# A minibinder on a helical patch of a Bacteroidales protein

The starting design is a 63-residue minibinder that rests its second and third helices against a mostly helical patch of its target, a conserved domain protein from Bacteroidales.

Target: MLDFSNTMNNHHFALNDVELRILQPVFLEFHAKTGLSIDEYGDTRLIPQNLELLINLANDYIKTLDKQSMKIVIEFIKNLRPMIIDKNTIWVSGD

Starting binder: SRAKRIIKILRKIAKSLGEKYYELAENILDYFKEEYGADDDEEKLEKYALEAAEFFIDVILSN

Every structure and binding effect here comes from computation, not measurement.

In the middle of the interface, binder Leu24, Ile28, Tyr31 and Phe55 cover a nonpolar strip formed by target Ile62, Met70, Ile74 and Ile77. Alongside it, binder Asp30, Glu34, Glu35 and Asp58 pair with target Lys67, Lys71, Lys78 and Arg81, respectively. Each variant changes only the binder and is compared with the parent sequence, the best design so far.

## The charged flank of helices 2 and 3

True or false: with p.Tyr31Gln and p.Glu34Lys, the binder is no longer predicted to bind as well as the parent sequence? True; predicted binding is far weaker, with no reliable placement on the target. Glutamine removes a ring that lies against target Ile74, Glu75 and Lys78, while lysine reverses the charge facing target Lys71. Either could be responsible.

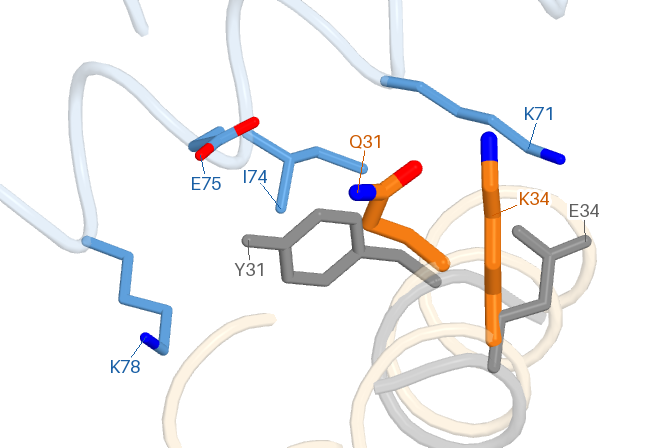
The p.Tyr31Gln and p.Glu34Lys changes, overlaid on the parent pose near target Lys71, Ile74, Glu75 and Lys78, with old side chains gray, new ones orange and target residues blue. Throughout, dashed lines are the polar contacts of just the one model drawn; the description keeps to bonds found in a majority of the models.

Are p.Lys20Tyr, p.Tyr31Glu and p.Glu34Tyr together expected to increase affinity? No; a decrease is expected, and the binder's position is uncertain. The replaced side chains supply a hydrogen bond to the backbone of target Lys63, aromatic packing and a salt bridge, so no single cause stands out.

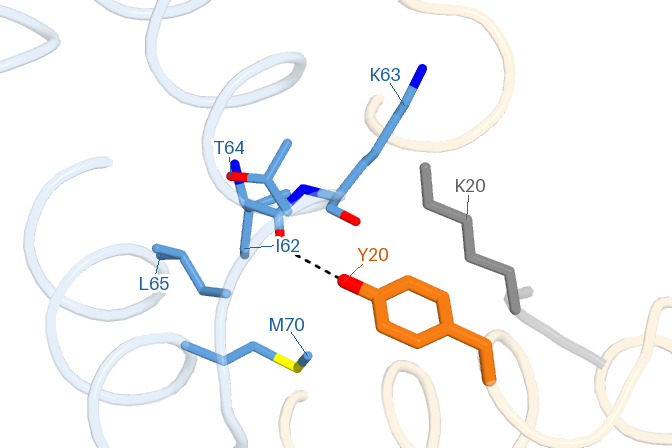
The p.Lys20Tyr change beside target Lys63, Leu65 and Met70.

Would weaker binding be expected from p.Phe55Glu? No, comparable binding is predicted. This helix 3 position trades packing against target Ile74, Ile77 and Arg81 for a salt bridge to that arginine, and binder Tyr31 gains a hydrogen bond to target Glu75. Gains and losses seem to balance, and the parent sequence stays.

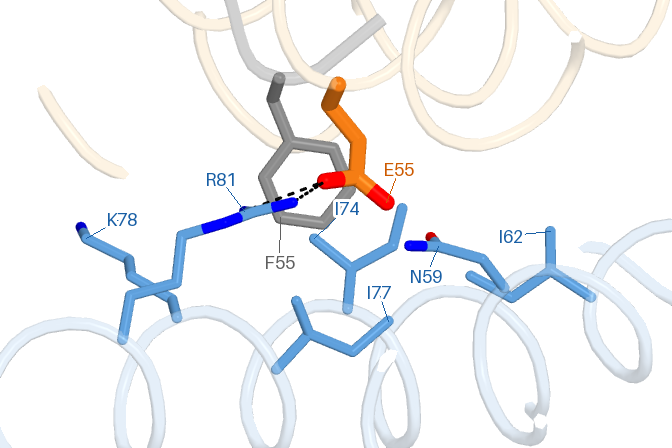
The p.Phe55Glu change among target Ile74, Ile77 and Arg81.

Is it true that p.Leu50Thr with p.Asp58Gly weakens modelled binding? No; the variant is predicted to bind about as well, though it is not kept. Binder position 50 has no steady target contact either way. Glycine gives up the salt bridge to target Arg81, which appears dispensable in this setting.

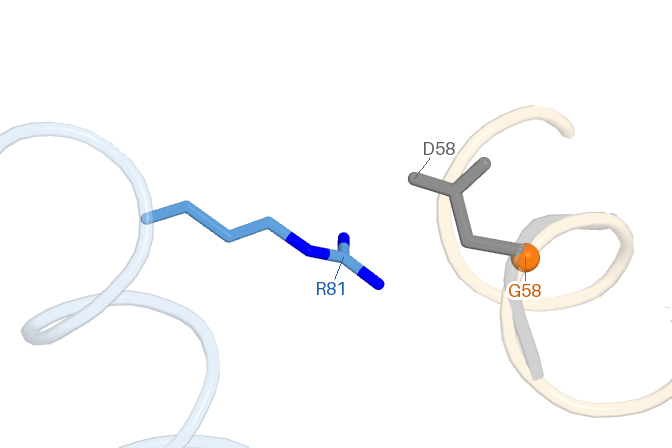
The p.Asp58Gly change opposite target Arg81.

Is higher affinity expected from p.Asp30Glu, p.Asp39Gly and p.Asp58Gly? No; little difference is expected, and the parent sequence stands. The longer acid at binder position 30 still pairs with target Lys67, loop position 39 makes no lasting contact, and Gly58 again forfeits the bridge to target Arg81.

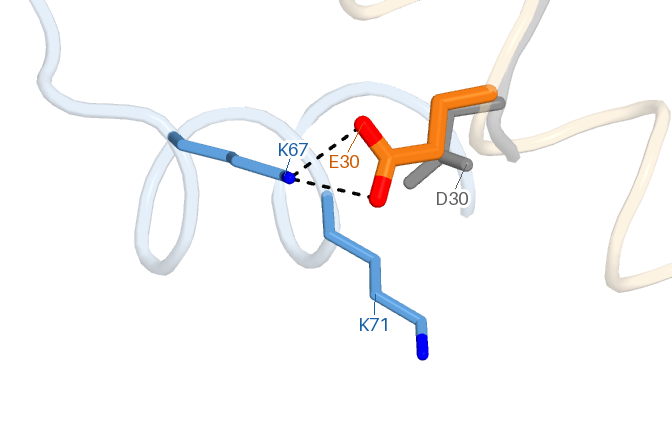
The p.Asp30Glu change near target Lys67 and Lys71.

## The nonpolar strip and its borders

Would the p.Leu24Ile variant be expected to bind less well than the parent sequence? No; far better binding is predicted, and this becomes the parent sequence. On helix 2, isoleucine keeps leucine's contacts with target Ile62 and Met70 and adds Lys63. Binder Phe55 now reaches target Ile62, and binder Ser62 hydrogen-bonds to the backbone of target Asp60. Branching closer to the backbone may let the whole interface seat more snugly.

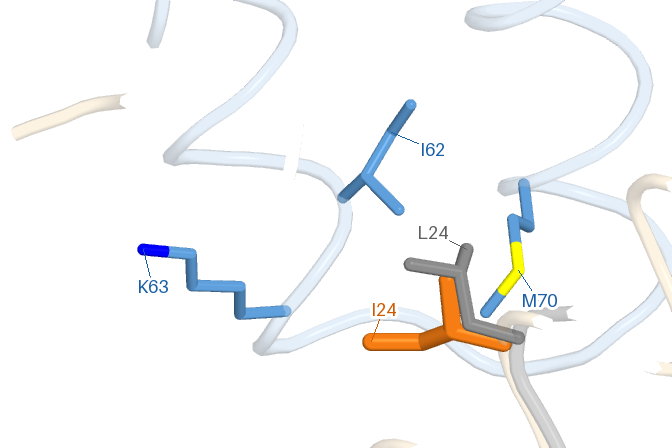
The p.Leu24Ile change against target Ile62, Lys63 and Met70.

True or false: adding p.Glu35Tyr and p.Phe55Glu lowers computed affinity? True; the predicted loss is large, and no dependable complex emerges. Tyrosine cannot keep the salt bridge to target Lys78, and glutamate replaces a ring covering target Ile62, Ile74 and Ile77. Their separate effects are unknown.

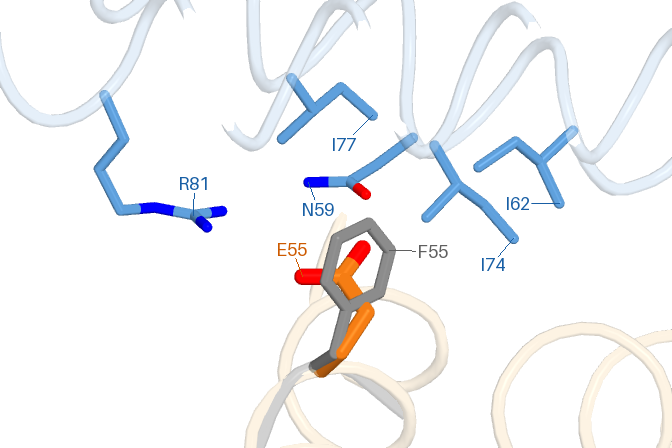
The p.Phe55Glu change, overlaid on the parent pose near target Ile62, Ile74, Ile77 and Arg81.

Is an increase in affinity expected from p.Lys20Glu, p.Asp30Trp and p.Asn63Lys? No; a steep decrease is expected, with the binding mode unresolved. In the parent sequence, Lys20 bonds to the backbone of target Leu65, Asp30 grazes target Lys67, and the backbone of Asn63 bonds to target Asn56. Reversed charge or added bulk could disturb these contacts.

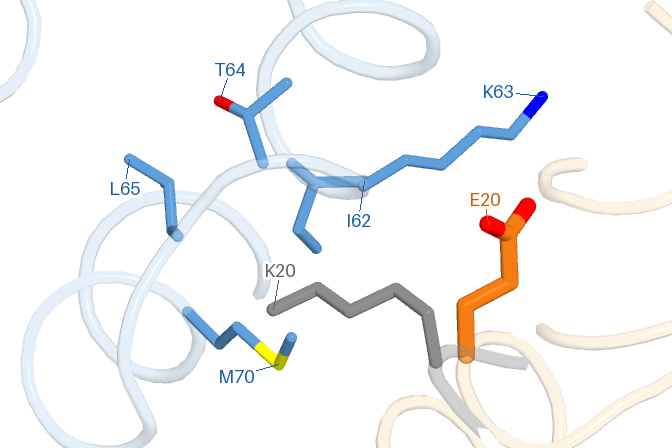
The p.Lys20Glu change near target Lys63, Leu65 and Met70.

Would p.Ile28Ala be expected to loosen the complex? Yes, much weaker binding is predicted. Both side chains only brush target Ile74, so the direct contact explains little. However, binder Ile24 loses target Ile62, and binder Ser62 loses a hydrogen bond to target Lys63, suggesting that Ile28 helps hold other residues in place.

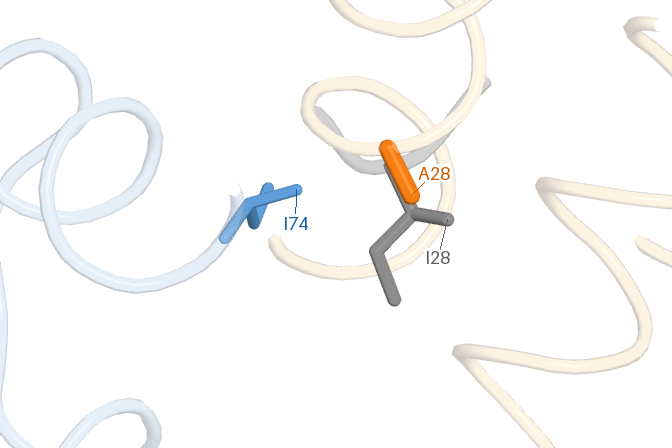
The p.Ile28Ala change beside target Ile74.

True or false: p.Asp30Glu, p.Glu35Tyr and p.Phe55Glu together are expected to weaken binding? False; predicted binding improves, and all three are carried forward. Glu30 forms a salt bridge with target Lys67, Tyr35 lies against target Lys78, and Glu55 pairs with target Arg81. Binder Glu51 also picks up a bridge to target Lys78.

Without p.Asp30Glu, the other two changes fare badly in the same parent sequence. The longer acid therefore makes the difference in this combination, probably by reaching a lysine that aspartate only grazes.

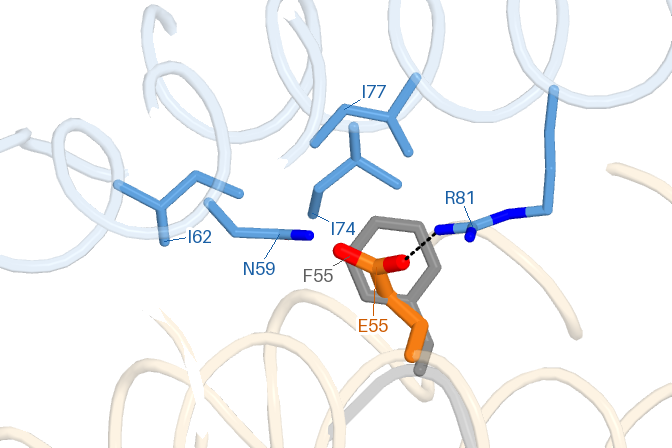
The p.Phe55Glu change amid target Ile62, Ile74, Ile77 and Arg81.

## Along helix 2 and across to helix 3

Are p.Lys20Glu, p.Ile24Asp and p.Tyr31Trp expected to raise affinity? No; a large drop is expected, and the binder finds no convincing position. Lys20's bond to the target backbone is removed, a charge faces nonpolar target Ile62 and Met70, and a larger ring must fit over target Ile74. Any of these could contribute.

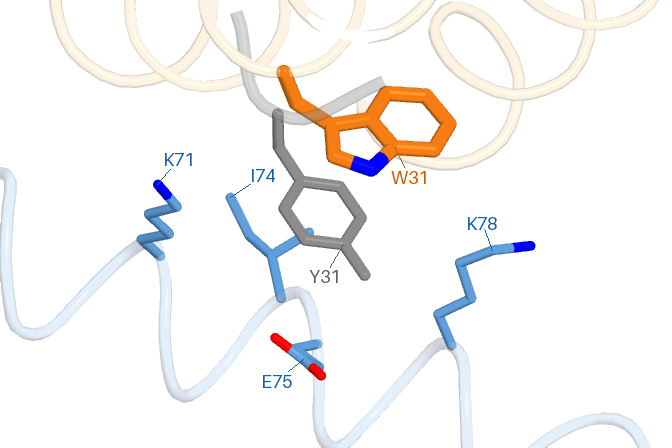
The p.Tyr31Trp change, overlaid on the parent pose by target Lys71, Ile74, Glu75 and Lys78.

Would poorer binding be expected with p.Glu30Tyr alone? Yes, far poorer binding is predicted, without a trustworthy arrangement of the two proteins. A neutral ring cannot replace the salt bridge to target Lys67, which fits the idea that this parent sequence relies on a long acid here.

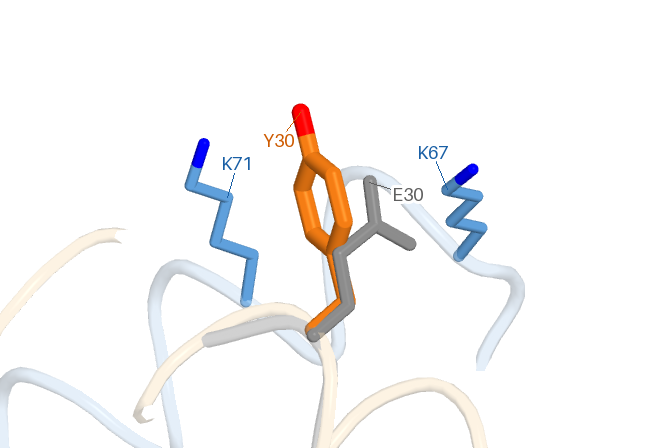
The p.Glu30Tyr change, overlaid on the parent pose near target Lys67 and Lys71.

Is it true that p.Asp58Gly by itself leaves predicted affinity below that of the parent sequence? Yes; computed binding is much weaker. The bridge to target Arg81 disappears, leaving only a glancing contact with target Asn59. The same change is tolerated in two variants of the starting design. Perhaps Asp58 matters more once the binder's Phe55 ring is gone, although these sequences also differ elsewhere.

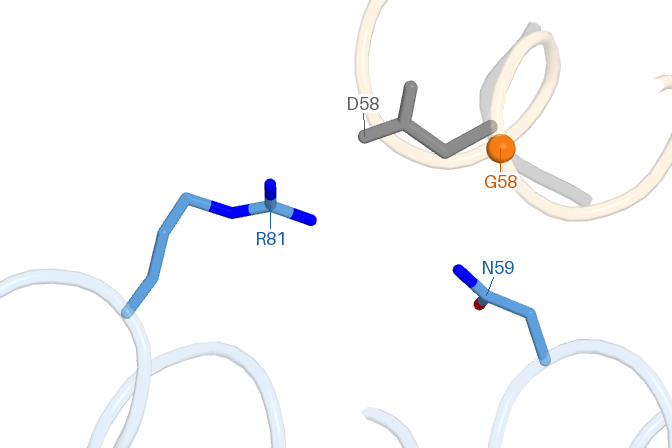
The p.Asp58Gly change near target Asn59 and Arg81.

Is p.Lys20Glu alone expected to strengthen binding? No; a sharp decline is expected, and the complex cannot be modelled with confidence. Lysine can donate a hydrogen bond to the backbone of target Leu65, whereas glutamate cannot. That may be why an acid suits this spot poorly, despite the target's many lysines.

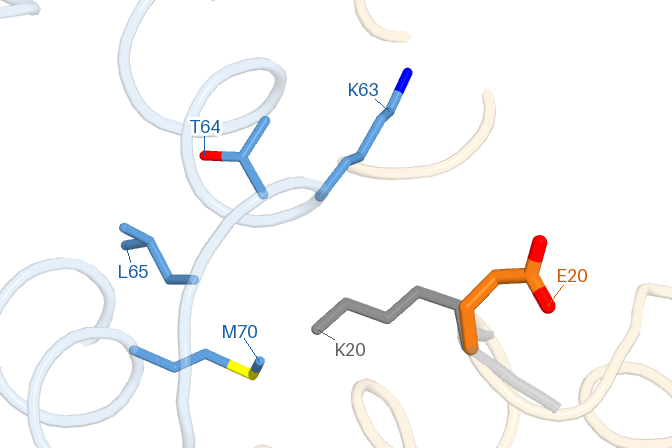
The p.Lys20Glu change, overlaid on the parent pose beside target Lys63, Thr64, Leu65 and Met70.

Would one anticipate a loss from p.Asn27Val with p.Glu51Ser? No; better binding is predicted, and both enter the parent sequence. Where Asn27 touches target Met70, Val27 nestles among target Lys67, Met70, Lys71 and Ile74. Ser51 gives up the bridge to target Lys78, and binder Glu30 switches from target Lys67 to Lys71. Valine's broader packing plausibly drives the gain, since even lysines offer nonpolar stems, but neither change is tested alone.

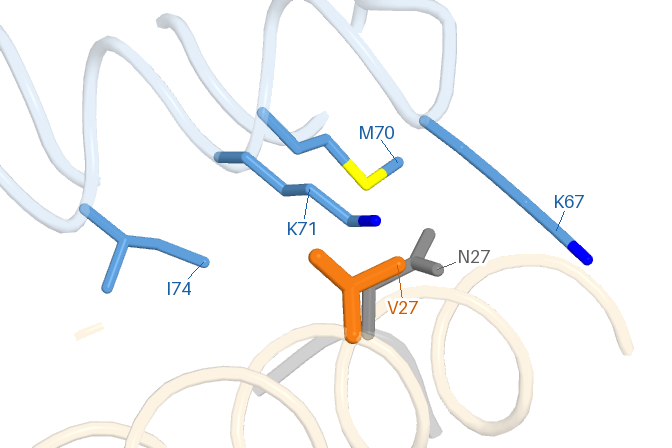
The p.Asn27Val change among target Lys67, Met70, Lys71 and Ile74.

## The aromatic cluster and the tail

True or false: p.Lys20Trp, p.Tyr31Leu and p.Asp58Glu are expected to reduce affinity? True; predicted affinity falls steeply, and the binder's placement is uncertain. The changes alter the binder's partners for the target's Leu65 backbone, its surface around Ile74, and its Arg81 all at once, so the blame cannot be divided.

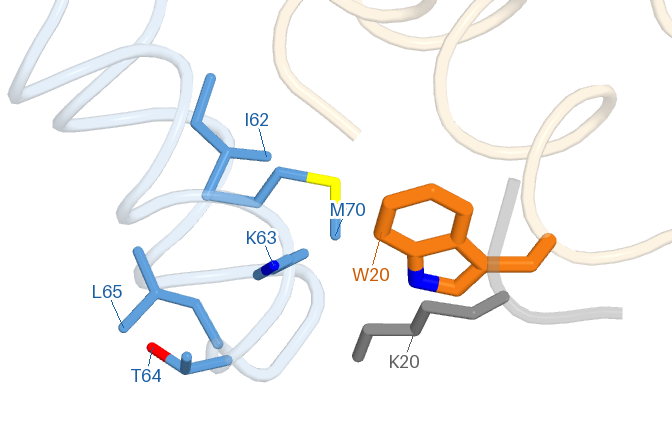
The p.Lys20Trp change near target Lys63, Leu65 and Met70.

Are p.Phe32Gln, p.Tyr35Gln and p.Ser62Ile predicted to increase affinity? No; a large decrease is expected, with no well-defined bound position. Both replaced rings lean on target Lys78, while Ser62 in the binder's tail hydrogen-bonds with target Asp60 and Lys63. Losing the rings, the small hydroxyl group or both could account for the result.

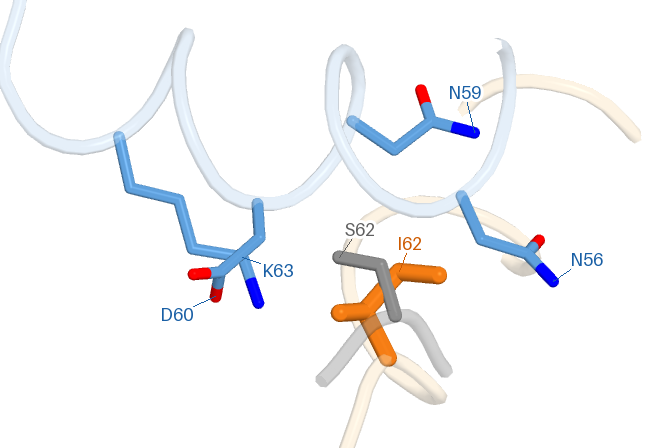
The p.Ser62Ile change beside target Asn56, Asn59, Asp60 and Lys63.

Would p.Asn63Gln be expected to give weaker binding? No, similar binding is predicted, and the parent sequence is retained. The binder's terminal residue bonds to target Asn56 through its own backbone in both cases, so side-chain length probably matters little.

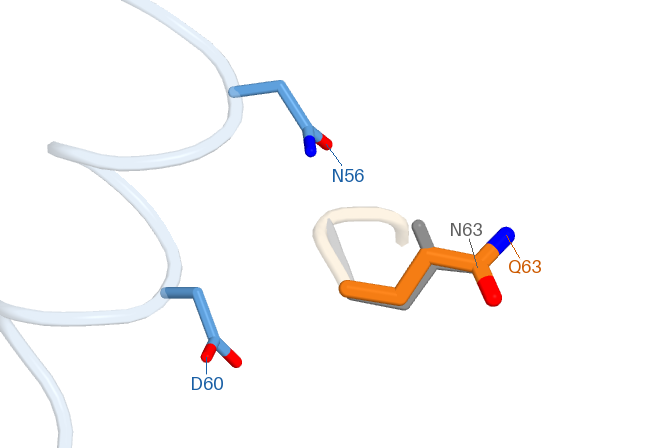
The p.Asn63Gln change near target Asn56 and Asp60.

## The whole interface

The best design carries p.Leu24Ile, p.Asn27Val, p.Asp30Glu, p.Glu35Tyr, p.Glu51Ser and p.Phe55Glu. Its interface is confidently modelled, and it is predicted to bind far better than the starting design.

Final binder: SRAKRIIKILRKIAKSLGEKYYEIAEVILEYFKEYYGADDDEEKLEKYALSAAEEFIDVILSN

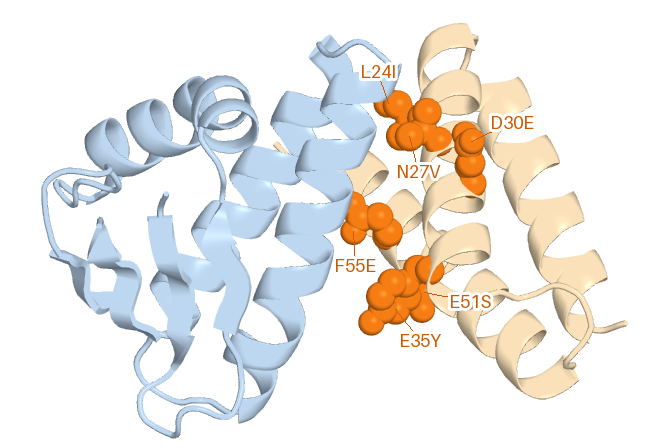
The final complex, with the target pale blue, the binder pale orange and side chains that differ from the start as orange spheres.

What, then, does this target want? The predictions favor branched nonpolar side chains at binder positions 24, 27 and 28, covering target Ile62, Met70 and Ile74. Beside them, the best design has rings at 31, 32 and 35 against target Lys78, though none is tested singly. Acids at binder positions 30, 55 and 58 meet the target's positive flank, with Glu30 reaching Lys67 or Lys71 and the other two sharing Arg81. Binder Lys20 and Ser62 add hydrogen bonds to the target backbone.

The predictions disfavor an acid at binder position 20, alanine at 28, tyrosine at 30 and, in the later setting, glycine at 58. They also favor judging changes in context, since a salt bridge that seems dispensable in one parent sequence can matter greatly in another.